# A nanobody against a putative DNA helicase from Bacillales

The surface covered by the binder lay near the N-terminus of a putative DNA helicase from Bacillales. It consisted of a short strand and the helices that follow it, where exposed phenylalanines sat among lysines and glutamines. All structures and affinities described here were computational predictions, and none was measured in an experiment.

Target sequence, possibly a single domain of the protein: MSKQSIVTQQFFKDLFQLSKKEQKQVAKTIKLMEQDITHPSLNCHAVKGTPYHEVYVNMDIRIIFEFNEDLYVLFRAVHHDMLDRL

Starting nanobody (VHH) sequence: QVQLQESGGGLVQAGGSLKLSCTASGLTFRIYVMGWFRQIARKKREFVASIRPYDGSTNYLDSVKGRFIISRDDAKNTLYLQMNSLKPEDTAVYYCAAGLGDGVLYAEDEYDYWGQGTQVTVSS

Predicted starting complex, target first:
Amino acid sequence: MSKQSIVTQQFFKDLFQLSKKEQKQVAKTIKLMEQDITHPSLNCHAVKGTPYHEVYVNMDIRIIFEFNEDLYVLFRAVHHDMLDRL
Amino acid sequence: QVQLQESGGGLVQAGGSLKLSCTASGLTFRIYVMGWFRQIARKKREFVASIRPYDGSTNYLDSVKGRFIISRDDAKNTLYLQMNSLKPEDTAVYYCAAGLGDGVLYAEDEYDYWGQGTQVTVSS
């Protein structure tokens, strides 16, 4: 069962800082999330100590999001090492 | 896999109105800048209008400001162009386009996906 997503201003800022190739990878990942959040390649899991979840875009890039009723709210699209600094 | 499909083109008298639609599939519509371009015979495609994701801000070719209204419905993955007060010089093939980027995206090479176009003909 598919869900729709909405995005935040910070997500768009993150997206624009990625390369064009990485932006396209993020776009494909959002589409997969909306089709099937349980797809193994997403590796969806909770972020400990927060109300957020994350999925893998690739080995390096993560999408940080929250469930909101029937929607995903996308907050961040960042390189993995940026998460260690938060 | 990504498809943009325009509809709503046709023949109309000068002063008339048409509403174009563009239905998108195979992409996450809500993160794309959506745009309309037009091509008059034997000329390069020219920018007509764009609408940004998120804040919905719009930009228009000067000659269509006040007459054309771009809008988007992210729930339906559909882009619209309401064309009012049409003039013969608006006659063209109109193309829907989608691109990623932080801005208006005026240049056609900034758009990654394109529809096949719909003909708009404005008779004098």
């Amino acid at each position: 069962m598919s869900k729709q997503s909405i995005v935040t201003q910070q997500f768009f800022k993150d997206l624009f800082q990625l390369s064009k190739k990485e932006q396209k990878q993020v776009a494909k990942t959002i589409k997969l999330m909306e089709q099937d959040i349980t797809h193994p390649s997403l590796n969806c899991h909770a972020v400990k100590g927060t109300p957020y979840h994350e999925v893998y875009v690739n080995m390096d890039i993560r999408i940080i999001f929250e469930f909101n009723e029937d929607l995903y709210v996308l907050f961040r699209a960042v390189h993995h090492d940026m998460l260690d600094r938060l | 896999q990504v498809q943009l499909q325009e509809s709503g083109g046709g023949l109309v008298q000068a002063g008339g109105s048409l509403k174009l639609s563009c239905t998108a599939s195979g992409l996450t519509f809500r993160i794309y800048v959506m745009g309309w371009f037009r091509q008059i015979a034997r000329k390069k495609r020219e920018f007509v209008a764009s609408i940004r994701p998120y804040d919905g801000s719009t930009n228009y070719l000067d000659s269509v400001k006040g007459r054309f209204i771009i809008s988007r419905d992210d729930a339906k993955n559909t882009l619209y162009l309401q064309m009012n007060s049409l003039k013969p010089e608006d006659t063209a093939v109109y193309y829907c386009a989608a691109g990623l980027g932080d801005g208006v995206l005026y240049a056609e090479d900034e758009y990654d996906y394109w529809g096949q176009g719909t003909q708009v003909t404005v008779s004098s």

Residues were numbered sequentially along each chain, not by an antibody scheme. At the outset, the nanobody's CDR1 ran past the target's Ser5, Ala27 and Lys31, CDR2 rested against Phe12, and CDR3 reached Phe16, Lys20, Gln23 and Lys24. Each candidate was made from the best design so far, called the reference, and compared with it.

## CDR3 and the surface from Phe16 to Lys24

The first candidate carried G101V in CDR3, and its predicted affinity was lower. The binder's Gly101 had only grazed the target's Phe16 and Gln23, and with valine the complex could not be modelled reliably. Glycine allows backbone angles that a branched residue resists, so the edit may have distorted the loop.

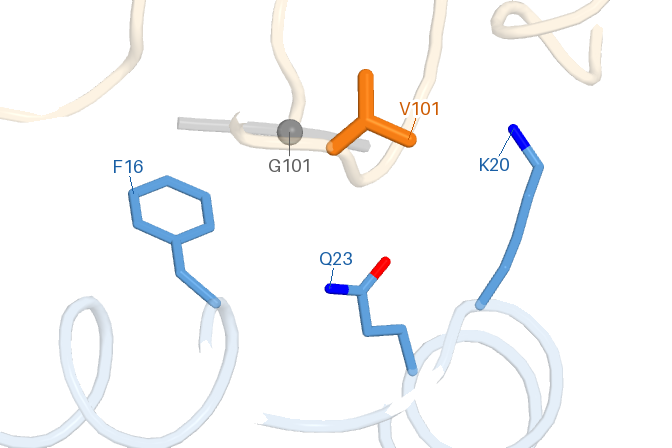
G101V beside the target's Phe16, Lys20 and Gln23, with the old side chain in gray, the new one in orange and target residues in blue. The close-ups each come from a single predicted structure, whose polar contacts are dashed; the description keeps to bonds found in a majority of the models.

L100F, one position earlier, gave a much lower predicted affinity. The binder's Leu100 had lain against the target's Gln23 and Lys24 while hydrogen bonding to Lys20 through the backbone. Phenylalanine left the binding mode uncertain, perhaps because a rigid ring could not follow a surface that had accommodated leucine.

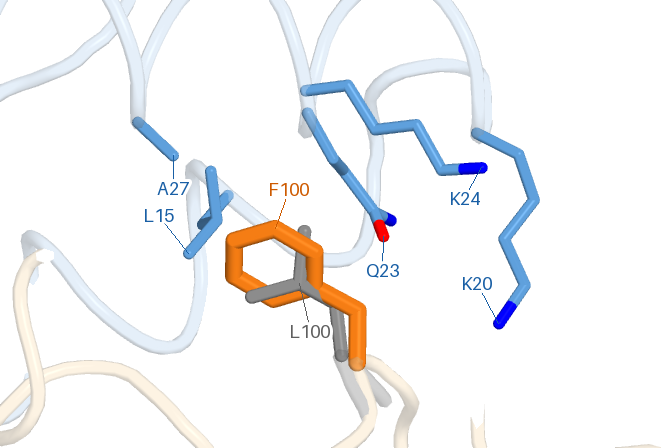
L100F among the target's Leu15, Lys20, Gln23, Lys24 and Ala27.

With D102V, predicted affinity fell sharply. Asp102 of CDR3 had rested on the target's Phe16, a neighbor that might seem to suit a nonpolar side chain, yet the valine variant had no dependable placement on the target.

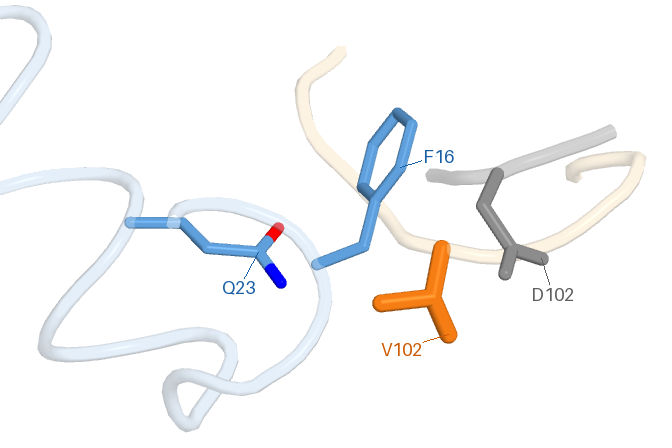
D102V near the target's Phe16 and Gln23.

D102L also lowered predicted affinity by a wide margin. Leucine has roughly the shape of aspartate without its polarity, and no trustworthy complex replaced the one in which Asp102 met Phe16. The branching of valine next to the backbone was therefore unlikely to be the whole explanation at this position.

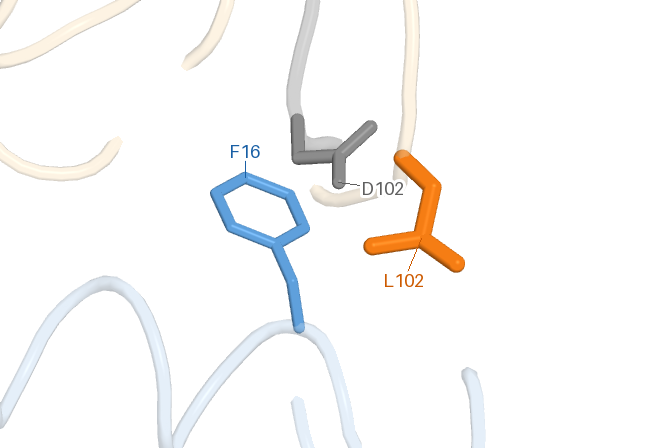
D102L next to the target's Phe16.

D102N left predicted affinity about the same, and the reference was retained. Asparagine kept the contact with the target's Phe16. Elsewhere, the binder's Gly101 gained a backbone hydrogen bond to Gln23, and its Tyr54 lost contact with Thr8. Taken with valine and leucine, this suggested that position 102 needed a small polar group, perhaps to support the loop or face solvent, but did not need a charge.

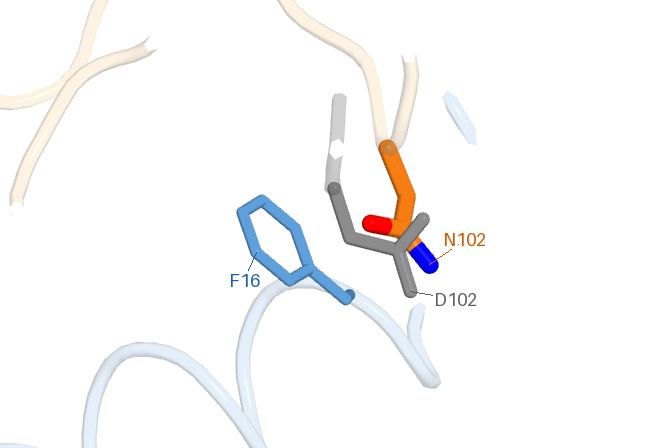
D102N next to the target's Phe16.

The next candidate combined L100Q with D102L, and predicted affinity was far lower. The former contacts of Leu100 with the target's Lys20, Gln23 and Lys24, and of Asp102 with Phe16, gave way to an unresolved binding mode. Because D102L alone had produced a large drop, the effect of glutamine could not be judged.

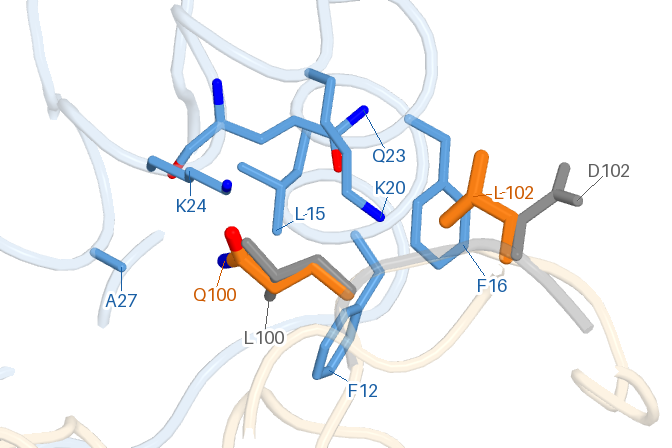
L100Q and D102L laid onto the earlier design's pose, with the target's Phe16, Lys20, Gln23 and Lys24 among the residues drawn.

Pairing R52Q in CDR2 with L105K in CDR3 made no appreciable difference to predicted affinity, and neither edit was kept. The binder's Arg52 and Leu105 had both lacked consistent contact with the target. Gln52 stayed out of contact, while Lys105 brought a positive charge near the target's Lys20 at no evident net cost. As with D102N, Gly101 gained a backbone hydrogen bond to Gln23 and Tyr54 parted from Thr8.

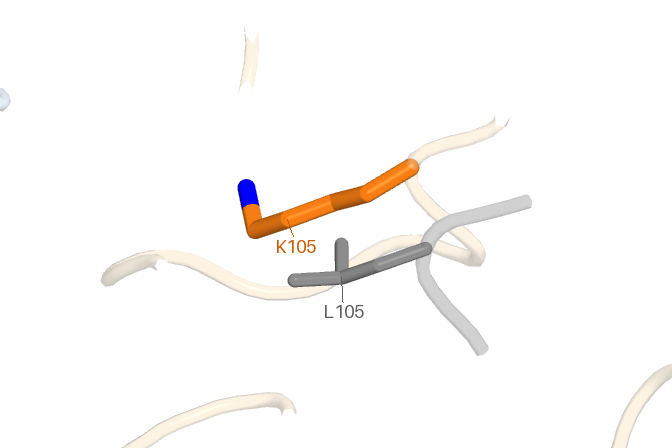
L105K, with no target residue close enough to be drawn.

G101M reduced predicted affinity. In place of glycine's light touch on the target's Phe16 and Gln23, methionine yielded no credible arrangement of the two proteins. It is flexible and unbranched, which suggested that the difficulty lay in having a sizeable side chain there at all.

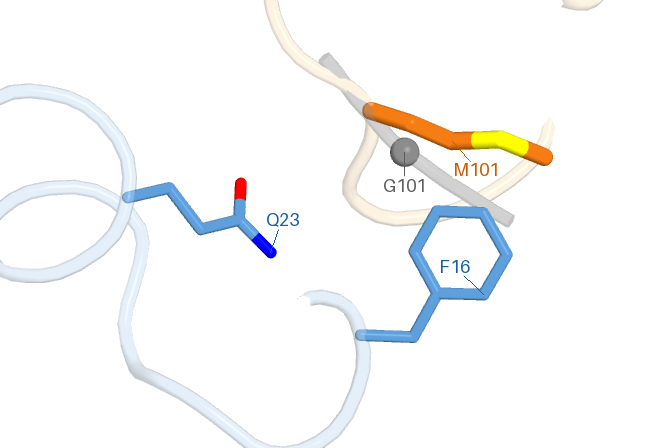
G101M near the target's Phe16 and Gln23.

Predicted affinity was much lower for L100W. Leucine's fit against the target's Gln23 and Lys24 and its backbone bond to Lys20 were replaced by an uncertain complex. Both aromatic residues had now given the same result, consistent with a site of limited room.

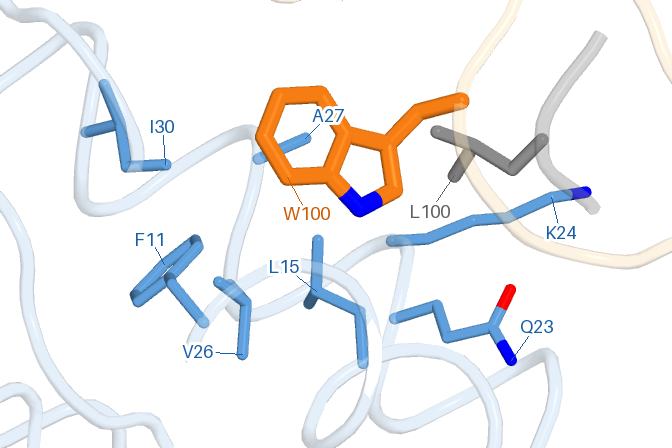
L100W with surrounding target residues, including Phe11, Leu15, Gln23, Lys24 and Ala27.

D102L together with E110Y brought a large decrease in predicted affinity. In the reference, Asp102 met the target's Phe16 and Glu110, also in CDR3, lay at the edge of contact with Lys20. The variant could not be positioned with any assurance. Tyrosine did not compensate for D102L, but its own effect remained unknown.

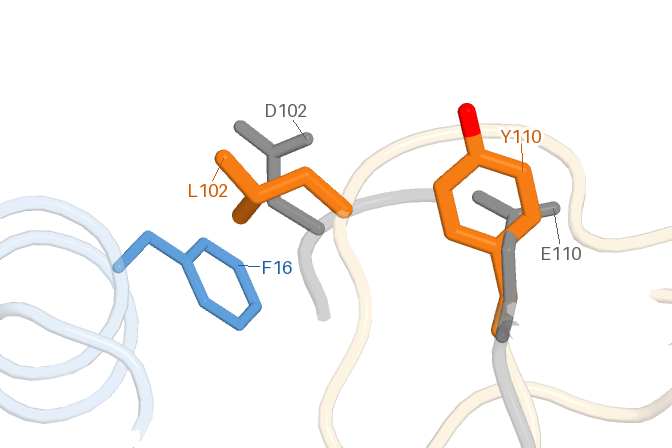
D102L and E110Y laid onto the earlier design's pose, with the target's Phe16.

## CDR1 and CDR2 at the strand and Phe12

R30K in CDR1 raised predicted affinity, and this candidate became the reference. The binder's Arg30 had lain along the target's Ser5 and Ile6, hydrogen bonding to the Ser5 backbone. Lysine kept that bond, added another to Ser5, leaned on Val7 and formed a salt bridge with Glu34. Its more compact charged tip plausibly fitted better between these polar partners. Farther away, the binder's Leu100 settled against Lys20, while Gly26 lost a backbone hydrogen bond to Lys31.

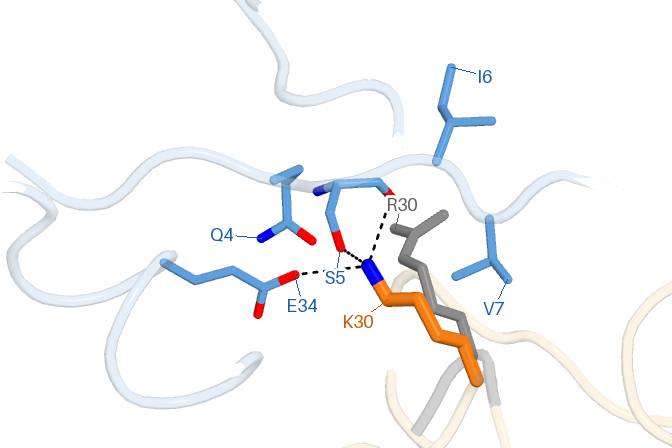
R30K with the target's Gln4, Ser5, Ile6, Val7 and Glu34.

Predicted affinity was lower with P53W in CDR2. Proline had sat against the target's Phe12, whereas tryptophan found no lasting partner. The binder's Arg52 came against Phe12 and Lys30 against Ser5, but Ile31 lost Phe12, Thr28 lost its hydrogen bond to the Ala27 backbone, and Lys30 lost one to Ser5. Removing the small, rigid proline appeared to disturb CDR1 as well as CDR2.

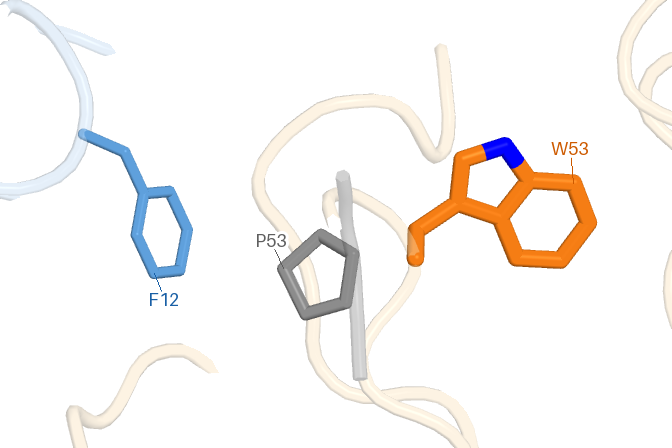
P53W beside the target's Phe12.

## The CDR3 loop beside Phe16 and Gln23

G101I, made on the reference containing Lys30, lowered predicted affinity. Glycine had skimmed the target's Phe16 and Gln23, while isoleucine only brushed Phe16, and the neighboring Leu100 no longer lay against Lys20. The added hydrophobic bulk gained no real contact and may have shifted the loop.

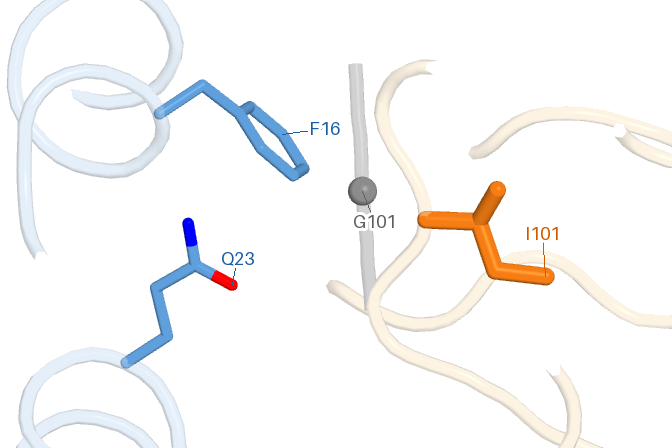
G101I near the target's Phe16 and Gln23.

The candidate with G101K likewise had a lower predicted affinity. Lysine made the same marginal contact with the target's Phe16, and Leu100 again drew away from Lys20. That charged and nonpolar side chains behaved alike pointed to space or backbone geometry as the likely constraint.

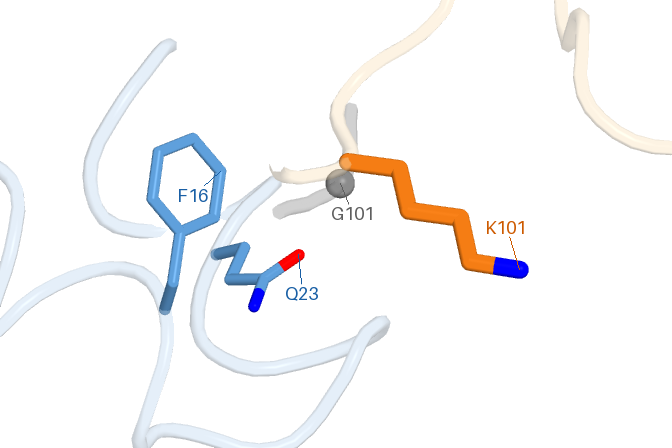
G101K near the target's Phe16 and Gln23.

## CDR1 and CDR2 from Gln4 to Gln35

G26Y and K30V, both in CDR1, together gave a higher predicted affinity and were carried forward. Tyr26 lightly touched the target's Lys31, as glycine had, and also reached Gln35. Val30 gave up lysine's hydrogen bonds to Ser5 and its salt bridge with Glu34, and only grazed Ser5, Val7 and Phe12.

The gains appeared elsewhere, as backbone hydrogen bonds from the binder's Leu27 to Lys31 and from framework Ala75 to Gln4. Meanwhile, the target's Lys20 lost its side-chain contact with Leu100 and its salt bridge with Asp112 of CDR3. The nanobody may have settled into a slightly different position, but neither edit could be credited individually.

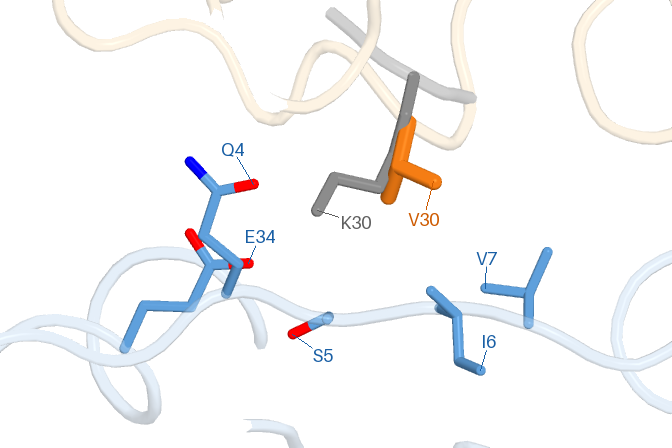
K30V with the target's Gln4, Ser5, Ile6, Val7 and Glu34.

For T28K combined with G101W, predicted affinity dropped steeply. The binder's Thr28 had hydrogen bonded to the target's Ala27 backbone and fitted against Ala27 and Ile30, while Gly101 had just reached Phe16. No reliable complex emerged. Lysine removed a short hydrogen-bonding side chain and tryptophan crowded a position already sensitive to substitution, so either or both could have been responsible.

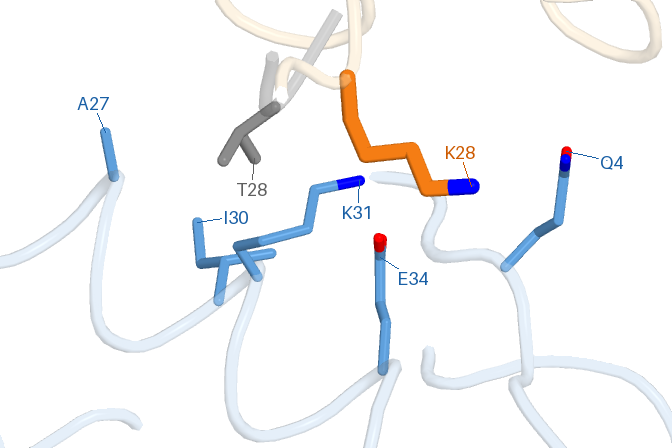
T28K laid onto the earlier design's pose, with the target's Gln4, Ala27, Ile30, Lys31 and Glu34.

P53Q resulted in a far lower predicted affinity. Like tryptophan, glutamine did not maintain proline's contact with the target's Phe12. The binder's Arg52 and Asp102 came against that ring and Val30 against Val7, but the backbone bonds from Leu27 to Lys31 and from Ala75 to Gln4 disappeared. With both an aromatic and a polar replacement disfavored, proline's compact ring and restrained backbone seemed to be what mattered.

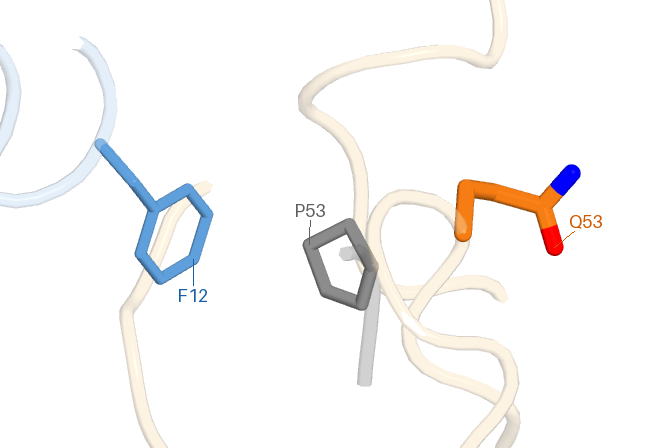
P53Q beside the target's Phe12.

Y26W decreased predicted affinity. Tryptophan touched the target's Lys31 and Gln35 as lightly as tyrosine had, but the rest of CDR1 rearranged. The binder's Thr28 left Ala27, losing its hydrogen bond there, to lie against Lys31 and bond with Glu34, and Val30 met Ile6. Leu27 lost its backbone bond to Lys31. The larger ring probably displaced the loop into a less favorable position.

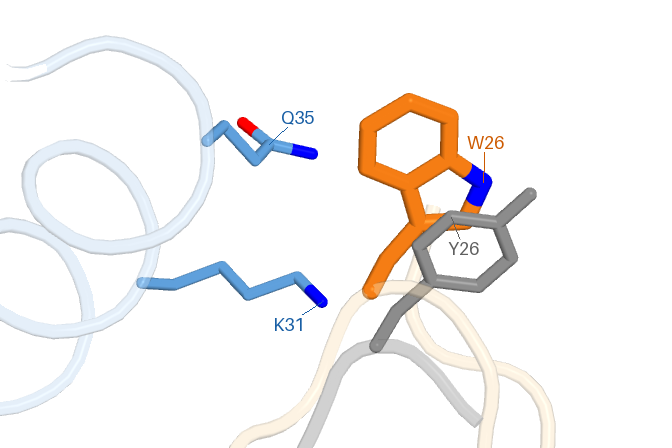
Y26W near the target's Lys31 and Gln35.

With Y54D in CDR2, predicted affinity was higher, and the edit was adopted. Tyrosine had spread over the target's Thr8, Gln9 and Phe12. Aspartate kept Phe12, reached Phe16 and made a backbone hydrogen bond with Gln9, while the binder's Val30 closed onto Val7. No salt bridge appeared, so the benefit may have come from a smaller side chain letting the loop sit closer.

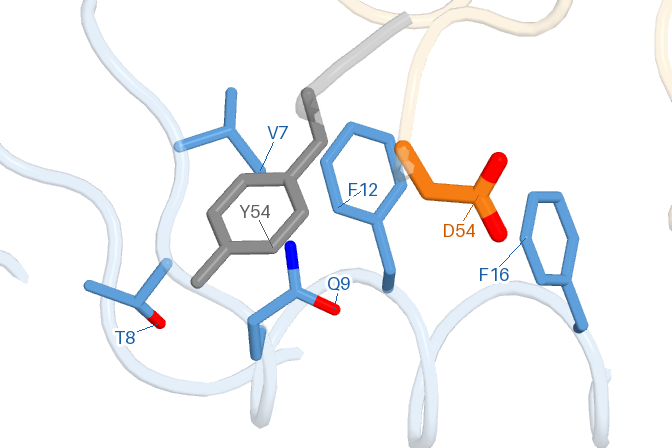
Y54D with the target's Val7, Thr8, Gln9, Phe12 and Phe16.

## The interface as a whole

The Y54D candidate was the best design overall. It differed from the start by G26Y, R30V (by way of lysine) and Y54D. Its predicted affinity was much higher than that of the starting nanobody, and its interface was modelled with confidence.

Final nanobody sequence: QVQLQESGGGLVQAGGSLKLSCTASYLTFVIYVMGWFRQIARKKREFVASIRPDDGSTNYLDSVKGRFIISRDDAKNTLYLQMNSLKPEDTAVYYCAAGLGDGVLYAEDEYDYWGQGTQVTVSS

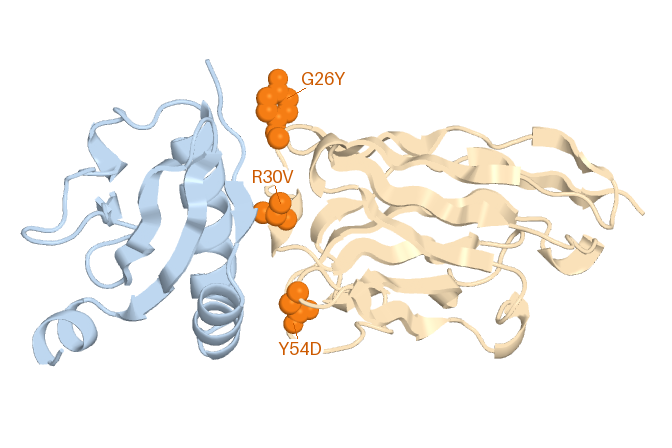
The final complex, with the target in pale blue, the binder in pale orange and the side chains that differ from the start as orange spheres.

The predictions favored compact side chains around the target's Phe12 and Phe16. The binder's Pro53 and Asp54 met Phe12, as did Ile31, which also covered Leu15, Ala27 and Ile30 but was never varied. Phe16 was best approached by aspartate at 54 and by aspartate or asparagine at 102. Along the target's Lys20, Gln23 and Lys24, the preferred CDR3 kept leucine at 100 and glycine at 101, with the unedited Asp112 forming a salt bridge to Lys24.

In CDR1, the favored arrangement paired Tyr26 with Val30 and held Thr28 and Tyr32 against the target's Ala27. Hydrogen bonds involving backbone atoms tied the binder's Leu27 to Lys31, Thr28 to Ala27, Asp54 to Gln9, Ala75 to Gln4 and Leu100 to Lys20. The predictions argued against aromatic residues at 100, added side chains at 101, hydrophobic residues at 102, replacement of Pro53 and tryptophan at 26. Despite its exposed phenylalanines, this surface was predicted to favor preserved loop shape and close backbone approach over extra hydrophobic bulk.